Designing a minibinder against the ImmA peptidase

The surface this binder covers is mostly helical, with hydrophobic patches bordered by several arginines. It belongs to ImmA, a Zn-dependent peptidase of the M78 family from Rhizobiaceae. All structures and binding outcomes here are computer predictions, not measurements.

Target sequence: MLDEWGTIKSGMNLLPVDVAAIITRLGILYREEPMPREQSGYFRKQGSFFEIGVNSLESPQRKRFTAAHELGHYVLHRDMLEEGEHFDRLFGAAAKANPAYPFAPLHEIQANRFAADILMPADRVIQDFRQLEDLAGVAARYGVSRRAMRIRLESLGQLVPLD

Starting binder, 87 residues: MTYTEEQLKEFIKKLEARTPEETIADPELFKEVLDVFQFLTDFFEENGFMDIFTTDDDSNIGFVNAAYKAQTLALTVIEAALRLAAQ

Backbone model:
């Protein structure tokens, strides 16, 4: 029997990381549905259950990041939600205009880091980049954009040549 | 307050030379951590963190790389400070 982190780590063994499968195995309801352009996803509490939704109109890479971001809120911040509350992932001015937003900017940044850590595990991504020496190839293996992979590798102290 | 790419690189160098505990113990540096963190939080909120990570527009990649690394370092220091305050 795996605990919560064991379930997450087990799901990270295959690339690209199937975040939806991890979410489902944790007993969290996962939905993909069309949303307004300014909304990428949501995380909400329904009694003893949680739900994560992602905007079905977005690219596969963006949906994967959103799902991982919302999973971060589940792992790190779920105790901050009251029953029936929800959090919509909003952008720019729409995010600032929502006074019911339950997470502070600090918690959003934590969820972003969690998403990067799950999708691009530091030790594996460094090993693969050093072996392949091909930014586009490594990005494709992990199911992220070239830009996301470059930013990740540089944050981990790796020198990424210009293509 | 605003920061340039070069100011962010200088900030990164200062934090990389220290442990989080050493940074917290320096009041002027810790204030800088909080100021930089707030600026980068506003930057990523206005520009959309997910848009930055999923676009293929490289026009400001140097600044974005510095911003992301600076935010990650600042977050680590802030988390350490919060842990110390909770003891």
């Amino acid at each position: 029997m795996l605990d919560e982190w064991g379930t997450i780590k087990s799901g990270m063994n295959l690339l690209p990381v199937d975040v939806a499968a991890i979410i489902t195995r944790l007993g969290i309801l996962y939905r993909e549905e069309p949303m307004p352009r300014e909304q990428s996803g949501y995380f909400r509490k329904q009694g003893s259950f949680f739900e994560i939704g992602v905007n079905s109109l977005e690219s596969p890479q963006r949906k994967r990041f959103t799902a991982a971001h919302e999973l971060g809120h589940y792992v790190l911040h779920r105790d901050m939600l009251e029953e029936g509350e929800h959090f919509d992932r909003l952008f720019g001015a729409a995010a600032k205009a929502n006074p019911a937003y339950p997470f502070a900017p600090l918690h959003e940044i934590q969820a972003n880091r969690f998403a990067a850590d799950i999708l691009m595990p530091a030790d594996r991504v460094i090993q693969d980049f050093r072996q392949l020496e091909d930014l586009a190839g490594v990005a494709a293996r992990y199911g992220v954009s070239r830009r996301a992979m470059r930013i990740r590798l540089e944050s981990l102290g790796q020198l990424v040549p210009l293509d | 307050m605003t920061y340039t790419e070069e100011q962010l690189k200088e900030f990164i160098k200062k934090l990389e030379a220290r442990t989080p505990e050493e940074t917290i113990a320096d009041p002027e540096l810790f204030k800088e951590v909080l100021d930089v963190f707030q600026f980068l939080t506003d930057f990523f909120e206005e520009n959309g963190f997910m848009d930055i990570f999923t676009t293929d527009d490289d026009s400001n990649i140097g600044f974005v790389n510095a911003a992301y690394k600076a935010q990650t370092l600042a977050l680590t220091v802030i988390e350490a400070a919060l842990r110390l305050a909770a003891q």

The binder lies across the target's Phe65, Ile109 and Ile151, using helices 3, 4 and 5 and the loop between the last two. Each candidate makes substitutions in the running best, initially the starting binder, and is compared with it.

1. In binder helix 4, Asp51 forms a salt bridge with target Arg62, and the backbone of Ile52 hydrogen-bonds to target Arg147. Is D51G with I52L harmful or helpful to the complex?

Result: Harmful, the prediction says. Leu52 keeps the backbone bond, but Gly51 only grazes Arg62, and binder Val64 loses target Ile151. The missing salt bridge is a plausible cause, though neither substitution is tried alone.

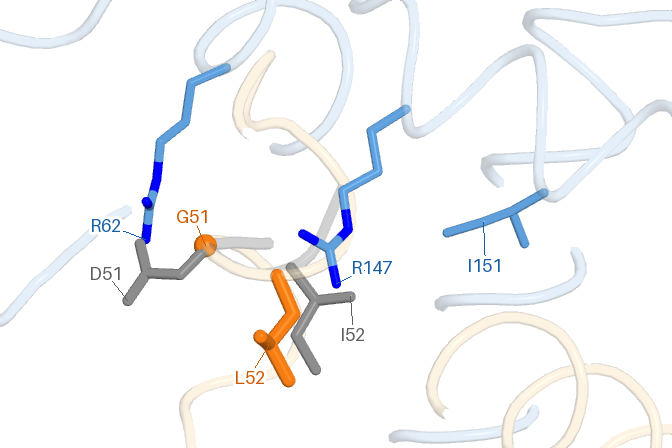
D51G and I52L near target Arg62, Arg147 and Ile151, with old side chains gray, new ones orange and target residues blue. Throughout, dashed lines are the polar contacts of just the one model drawn; the discussion ignores those that don't recur across predictions.

2. Binder Met50, in helix 4, rests against target Phe65 and His69. What would you expect from M50A?

Result: Expect roughly unchanged binding. Ala50 touches Phe65 and Arg62 but no longer His69, suggesting that methionine's reach adds little. The starting binder remains the running best.

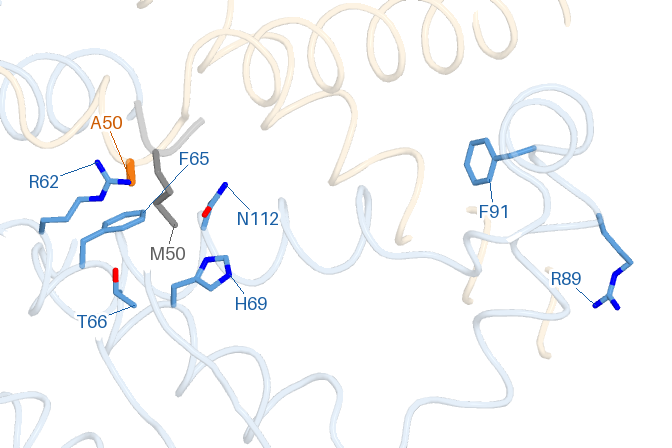
M50A with target Arg62, Phe65, Thr66 and His69.

3. Binder Gln71, in helix 5, lies against target Ile109. Is Q71D a gain or a loss for binding?

Result: Seemingly a large loss, and the model cannot place the binder reliably. Aspartate is shorter and charged, and removing water from it beside an isoleucine is probably costly.

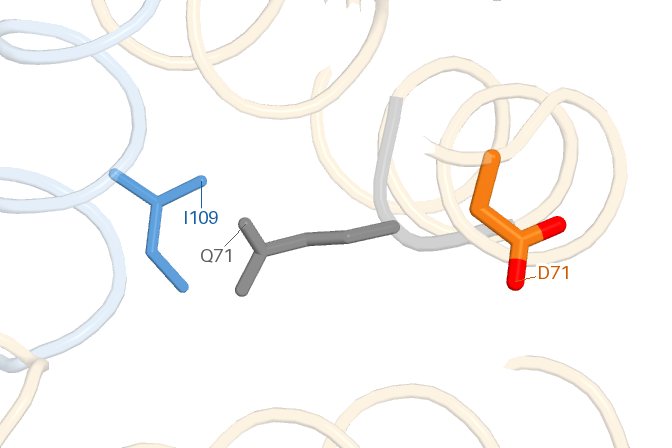
Q71D near target Ile109, with the candidate overlaid on the earlier design's pose.

4. Binder Glu45, in helix 3, touches target Lys96 and shares a backbone hydrogen bond with Gly92. Binder Phe49, in helix 4, contacts target Phe65 and Asn112. Is E45W with F49S predicted to improve on the running best?

Result: No, it is a long step backward, with no dependable binding arrangement. Losing the aromatic ring at 49 may matter, but so may the bulky tryptophan at 45.

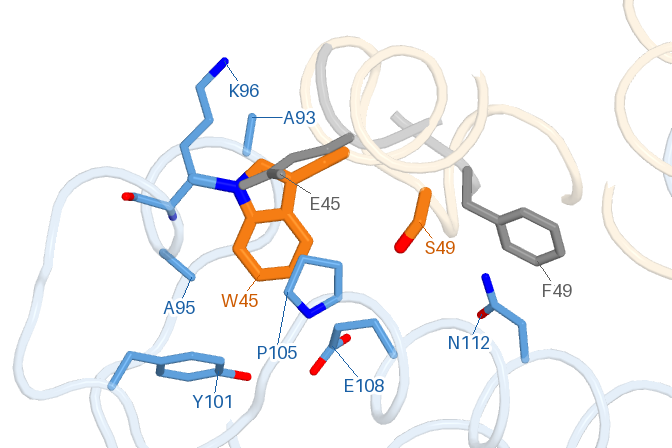
E45W and F49S near target Lys96, Pro105, Glu108 and Asn112.

5. Binder Asp58, in the loop, only brushes target Arg146 and Arg147. Would you label D58R a gain, a loss or neutral?

Result: A large predicted loss. Arg58 forms a salt bridge with target Asp163, but binder Ile52 loses its backbone bond to Arg147 and binder Met50 leaves His69. A positive charge beside two arginines probably costs more than the new bridge repays.

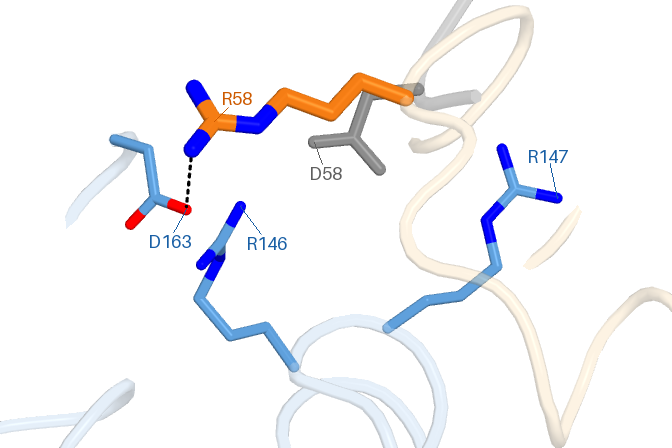
D58R with target Arg146, Arg147 and Asp163.

6. Binder Val64, in helix 5, contacts target Ile151. Does V64L make a weaker or stronger partner?

Result: Stronger, as modelled. Leu64 now lies against Arg147, which binder Ile61 gives up, and binder Lys69 meets target Ser155. The longer leucine may fit better along the arginine's hydrocarbon stem, and it generally suits helices better than valine. V64L joins the running best.

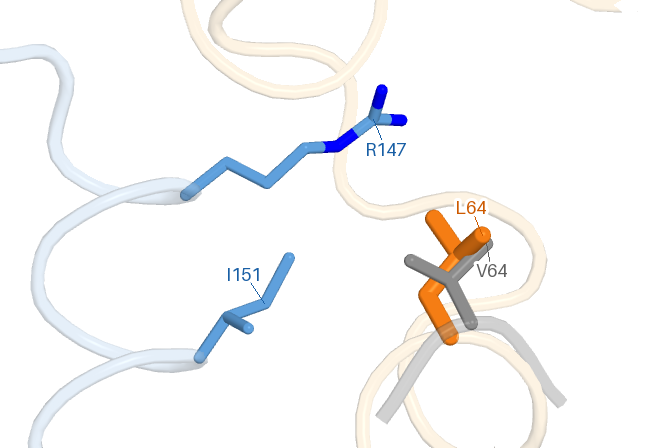
V64L with target Arg147 and Ile151.

7. Binder Phe53, in helix 4, sits among target Phe65, Ala148 and Ile151, with a backbone hydrogen bond to Ser145. Binder Asp57, in the loop, holds target Arg147 by a salt bridge and a backbone bond. Is F53S with D57W harmful or helpful?

Result: Very harmful in the prediction, which settles on no trustworthy complex. The pair removes both a hydrophobic anchor and a complementary charge, and either could be responsible.

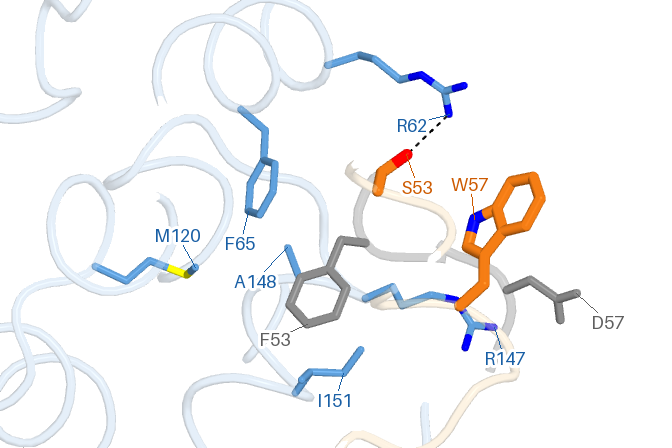
F53S and D57W near target Phe65, Arg147, Ala148 and Ile151.

8. Binder Thr72, in helix 5, has no consistent contact with the target. What would you expect from T72N?

Result: Expect stronger binding, probably. Asn72 reaches target Arg113, while binder Thr41 loses target Pro105. The amide may be a suitable polar neighbor for arginine, although no hydrogen bond is seen. T72N is carried forward.

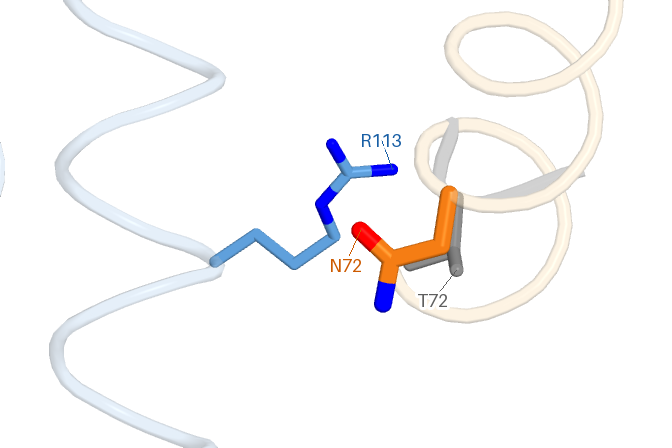
T72N with target Arg113.

9. Binder Phe53 occupies the hydrophobic site by target Phe65 and Ile151, while binder Leu75, in helix 5, contacts target Leu106, Ile109, Gln110 and Arg113. Is F53P with L75R a gain or a loss?

Result: A large computed loss, and the binder docks differently. Pro53 just grazes Arg62. Arg75 moves to target Leu159, Val160 and Leu162, pairing with Glu154 but approaching the like-charged Arg150. Proline may distort helix 4, and arginine probably fits poorly in leucine's former site.

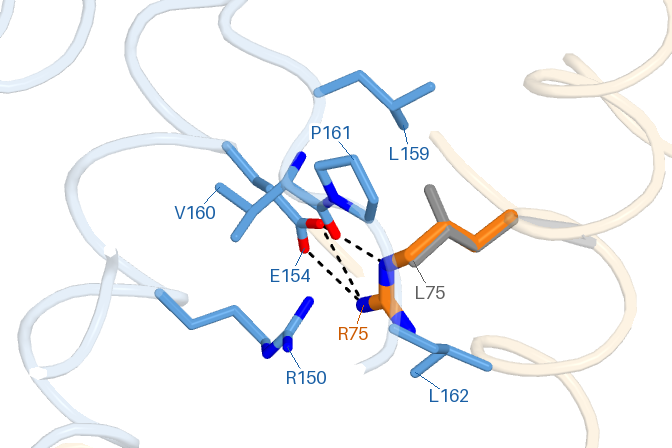
L75R with target Arg150, Glu154, Leu159, Val160 and Leu162, the earlier binder overlaid on the candidate's pose.

10. Binder Glu45 touches target Lys96, and binder Leu75 covers the patch around target Leu106 and Ile109. Is E45S with L75A predicted to be an improvement?

Result: No, it falls far behind. Ser45 has no lasting contact, Ala75 scarcely reaches the patch, and binder Thr41 shifts from target Ile109 to Pro105. Lost hydrophobic packing at 75 is a likely reason, but a contribution from E45S cannot be excluded.

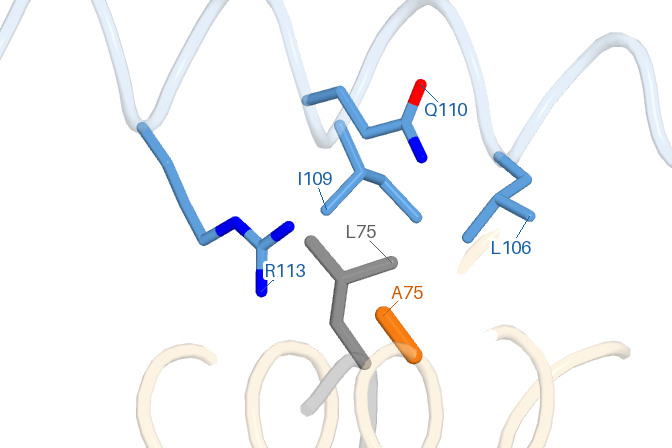
L75A with target Leu106, Ile109, Gln110 and Arg113.

11. Binder Asp57 engages target Arg147 through both its charge and its backbone. Would you label D57N a gain, a loss or neutral?

Result: A predicted loss. Asn57 keeps the backbone bond but forms no salt bridge, and binder Thr41 loses target Ile109. Because the two side chains are so similar in shape, the negative charge appears to be what helps.

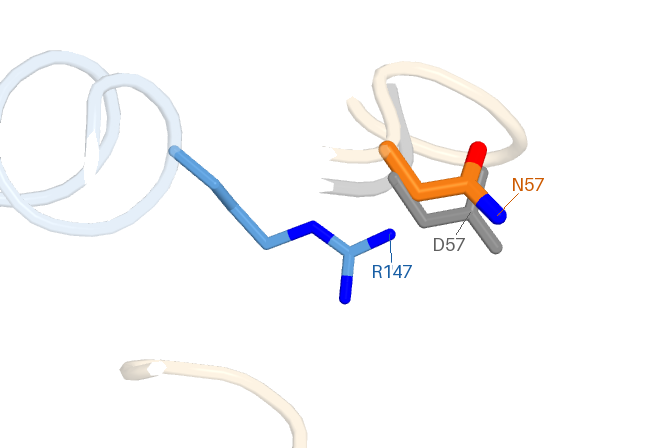
D57N with target Arg147.

12. Binder Leu34, in helix 3, makes no regular target contact, while binder Phe53 nestles among target Phe65, Ala148 and Ile151. Does L34E with F53M make a weaker or stronger partner?

Result: Stronger, by prediction. Glu34 also stays clear of the target, and Met53 keeps all of phenylalanine's partners, including the backbone bond to Ser145. Nearby, binder Phe49 leaves Phe65, and binder Met50 trades Arg62 and Thr66 for His69. Flexible methionine may fit more comfortably, but the contacts do not show which substitution helps. Both enter the running best.

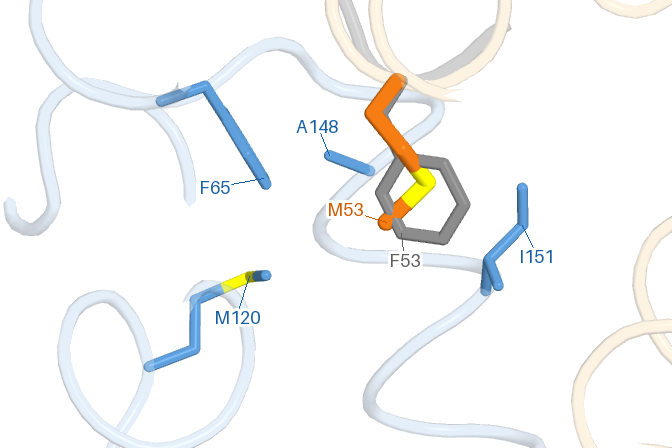
F53M with target Phe65, Met120, Ala148 and Ile151.

13. Binder Met53 now fills that site, and binder Lys69, in helix 5, lies against target Ser155. Is M53W with K69H harmful or helpful?

Result: Very harmful, as computed. Trp53 keeps the same partners, but His69 hardly reaches Ser155. Binder Asp57 loses its salt bridge, Asp56 leaves target Ser145, and Asn72 leaves target Arg113. Tryptophan may be too large and displace the neighboring loop, though K69H could share the blame.

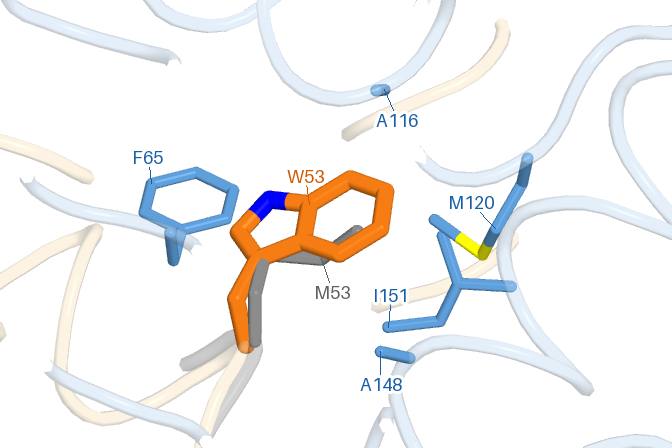
M53W with target Phe65, Ala116, Met120, Ala148 and Ile151.

14. Binder Met50 contacts target Phe65 and His69, and binder Asn65, in helix 5, touches target Glu154. What would you expect from M50G with N65S?

Result: Expect about the same binding. Gly50 makes little contact, Ser65 hydrogen-bonds to Glu154, and binder Phe49 regains target Phe65. Binder Asp58 loses a salt bridge with target Arg146. The effects may offset one another, but the outcome agrees with the tolerance seen for M50A. Neither substitution is kept.

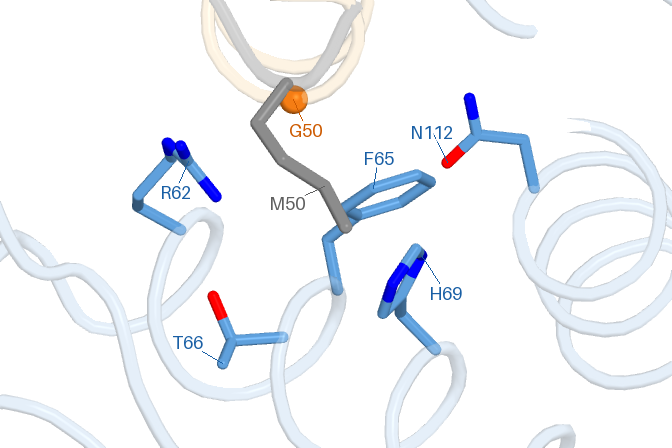
M50G with target Arg62, Phe65, Thr66 and His69.

15. Binder Phe49 rests against target Asn112. Is F49L a gain or a loss?

Result: A large loss, the model suggests. Leu49 still touches Asn112, but binder Leu64 loses target Arg147 and binder Asn72 loses target Arg113. The local contacts explain little; the aromatic ring may help set how the whole binder sits.

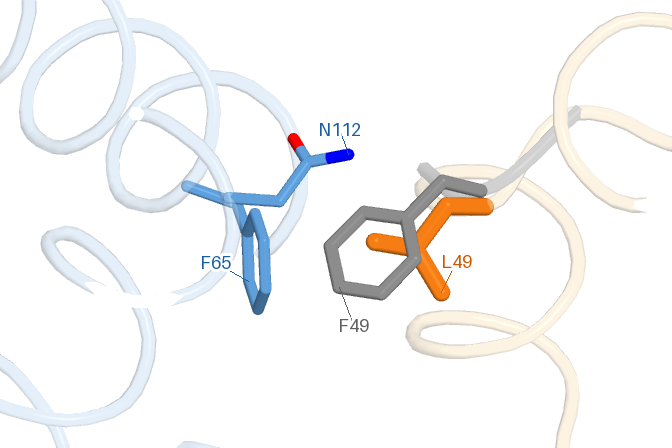
F49L with target Phe65 and Asn112.

The best design overall is candidate 12, carrying L34E, F53M, V64L and T72N. It is predicted to bind far better than the starting binder, and its interface is modelled with confidence.

Final binder: MTYTEEQLKEFIKKLEARTPEETIADPELFKEVEDVFQFLTDFFEENGFMDIMTTDDDSNIGFLNAAYKAQNLALTVIEAALRLAAQ

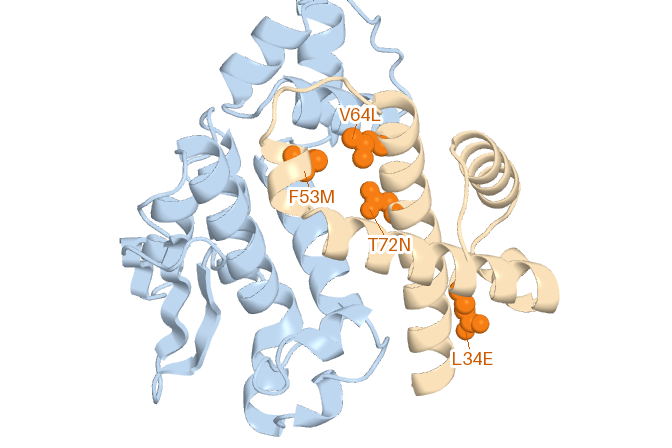
The final complex, with the target pale blue, the binder pale orange and side chains that differ from the start as orange spheres.

For this target, the predictions favor hydrophobic anchors bordered by acidic residues. Binder position 53 suits methionine or phenylalanine against target Phe65, Ala148 and Ile151, while Leu75 covers the patch at target Ile109. The evidence for both comes from paired substitutions. Single substitutions support phenylalanine at binder position 49, leucine at 64, uncharged glutamine at 71 and asparagine at 72.

The target's arginines appear to want negative partners. The clearest case is binder Asp57 with Arg147, and the final model also pairs Asp51 with Arg62, Asp58 with Arg146 and Glu79 with Arg113. Binder position 50 tolerates small side chains.

The predictions argue against arginine at binder position 58, aspartate at 71, a neutral residue at 57 and a smaller side chain at 49. Less certainly, they disfavor glycine at 51, serine, proline or tryptophan at 53, and alanine or arginine at 75.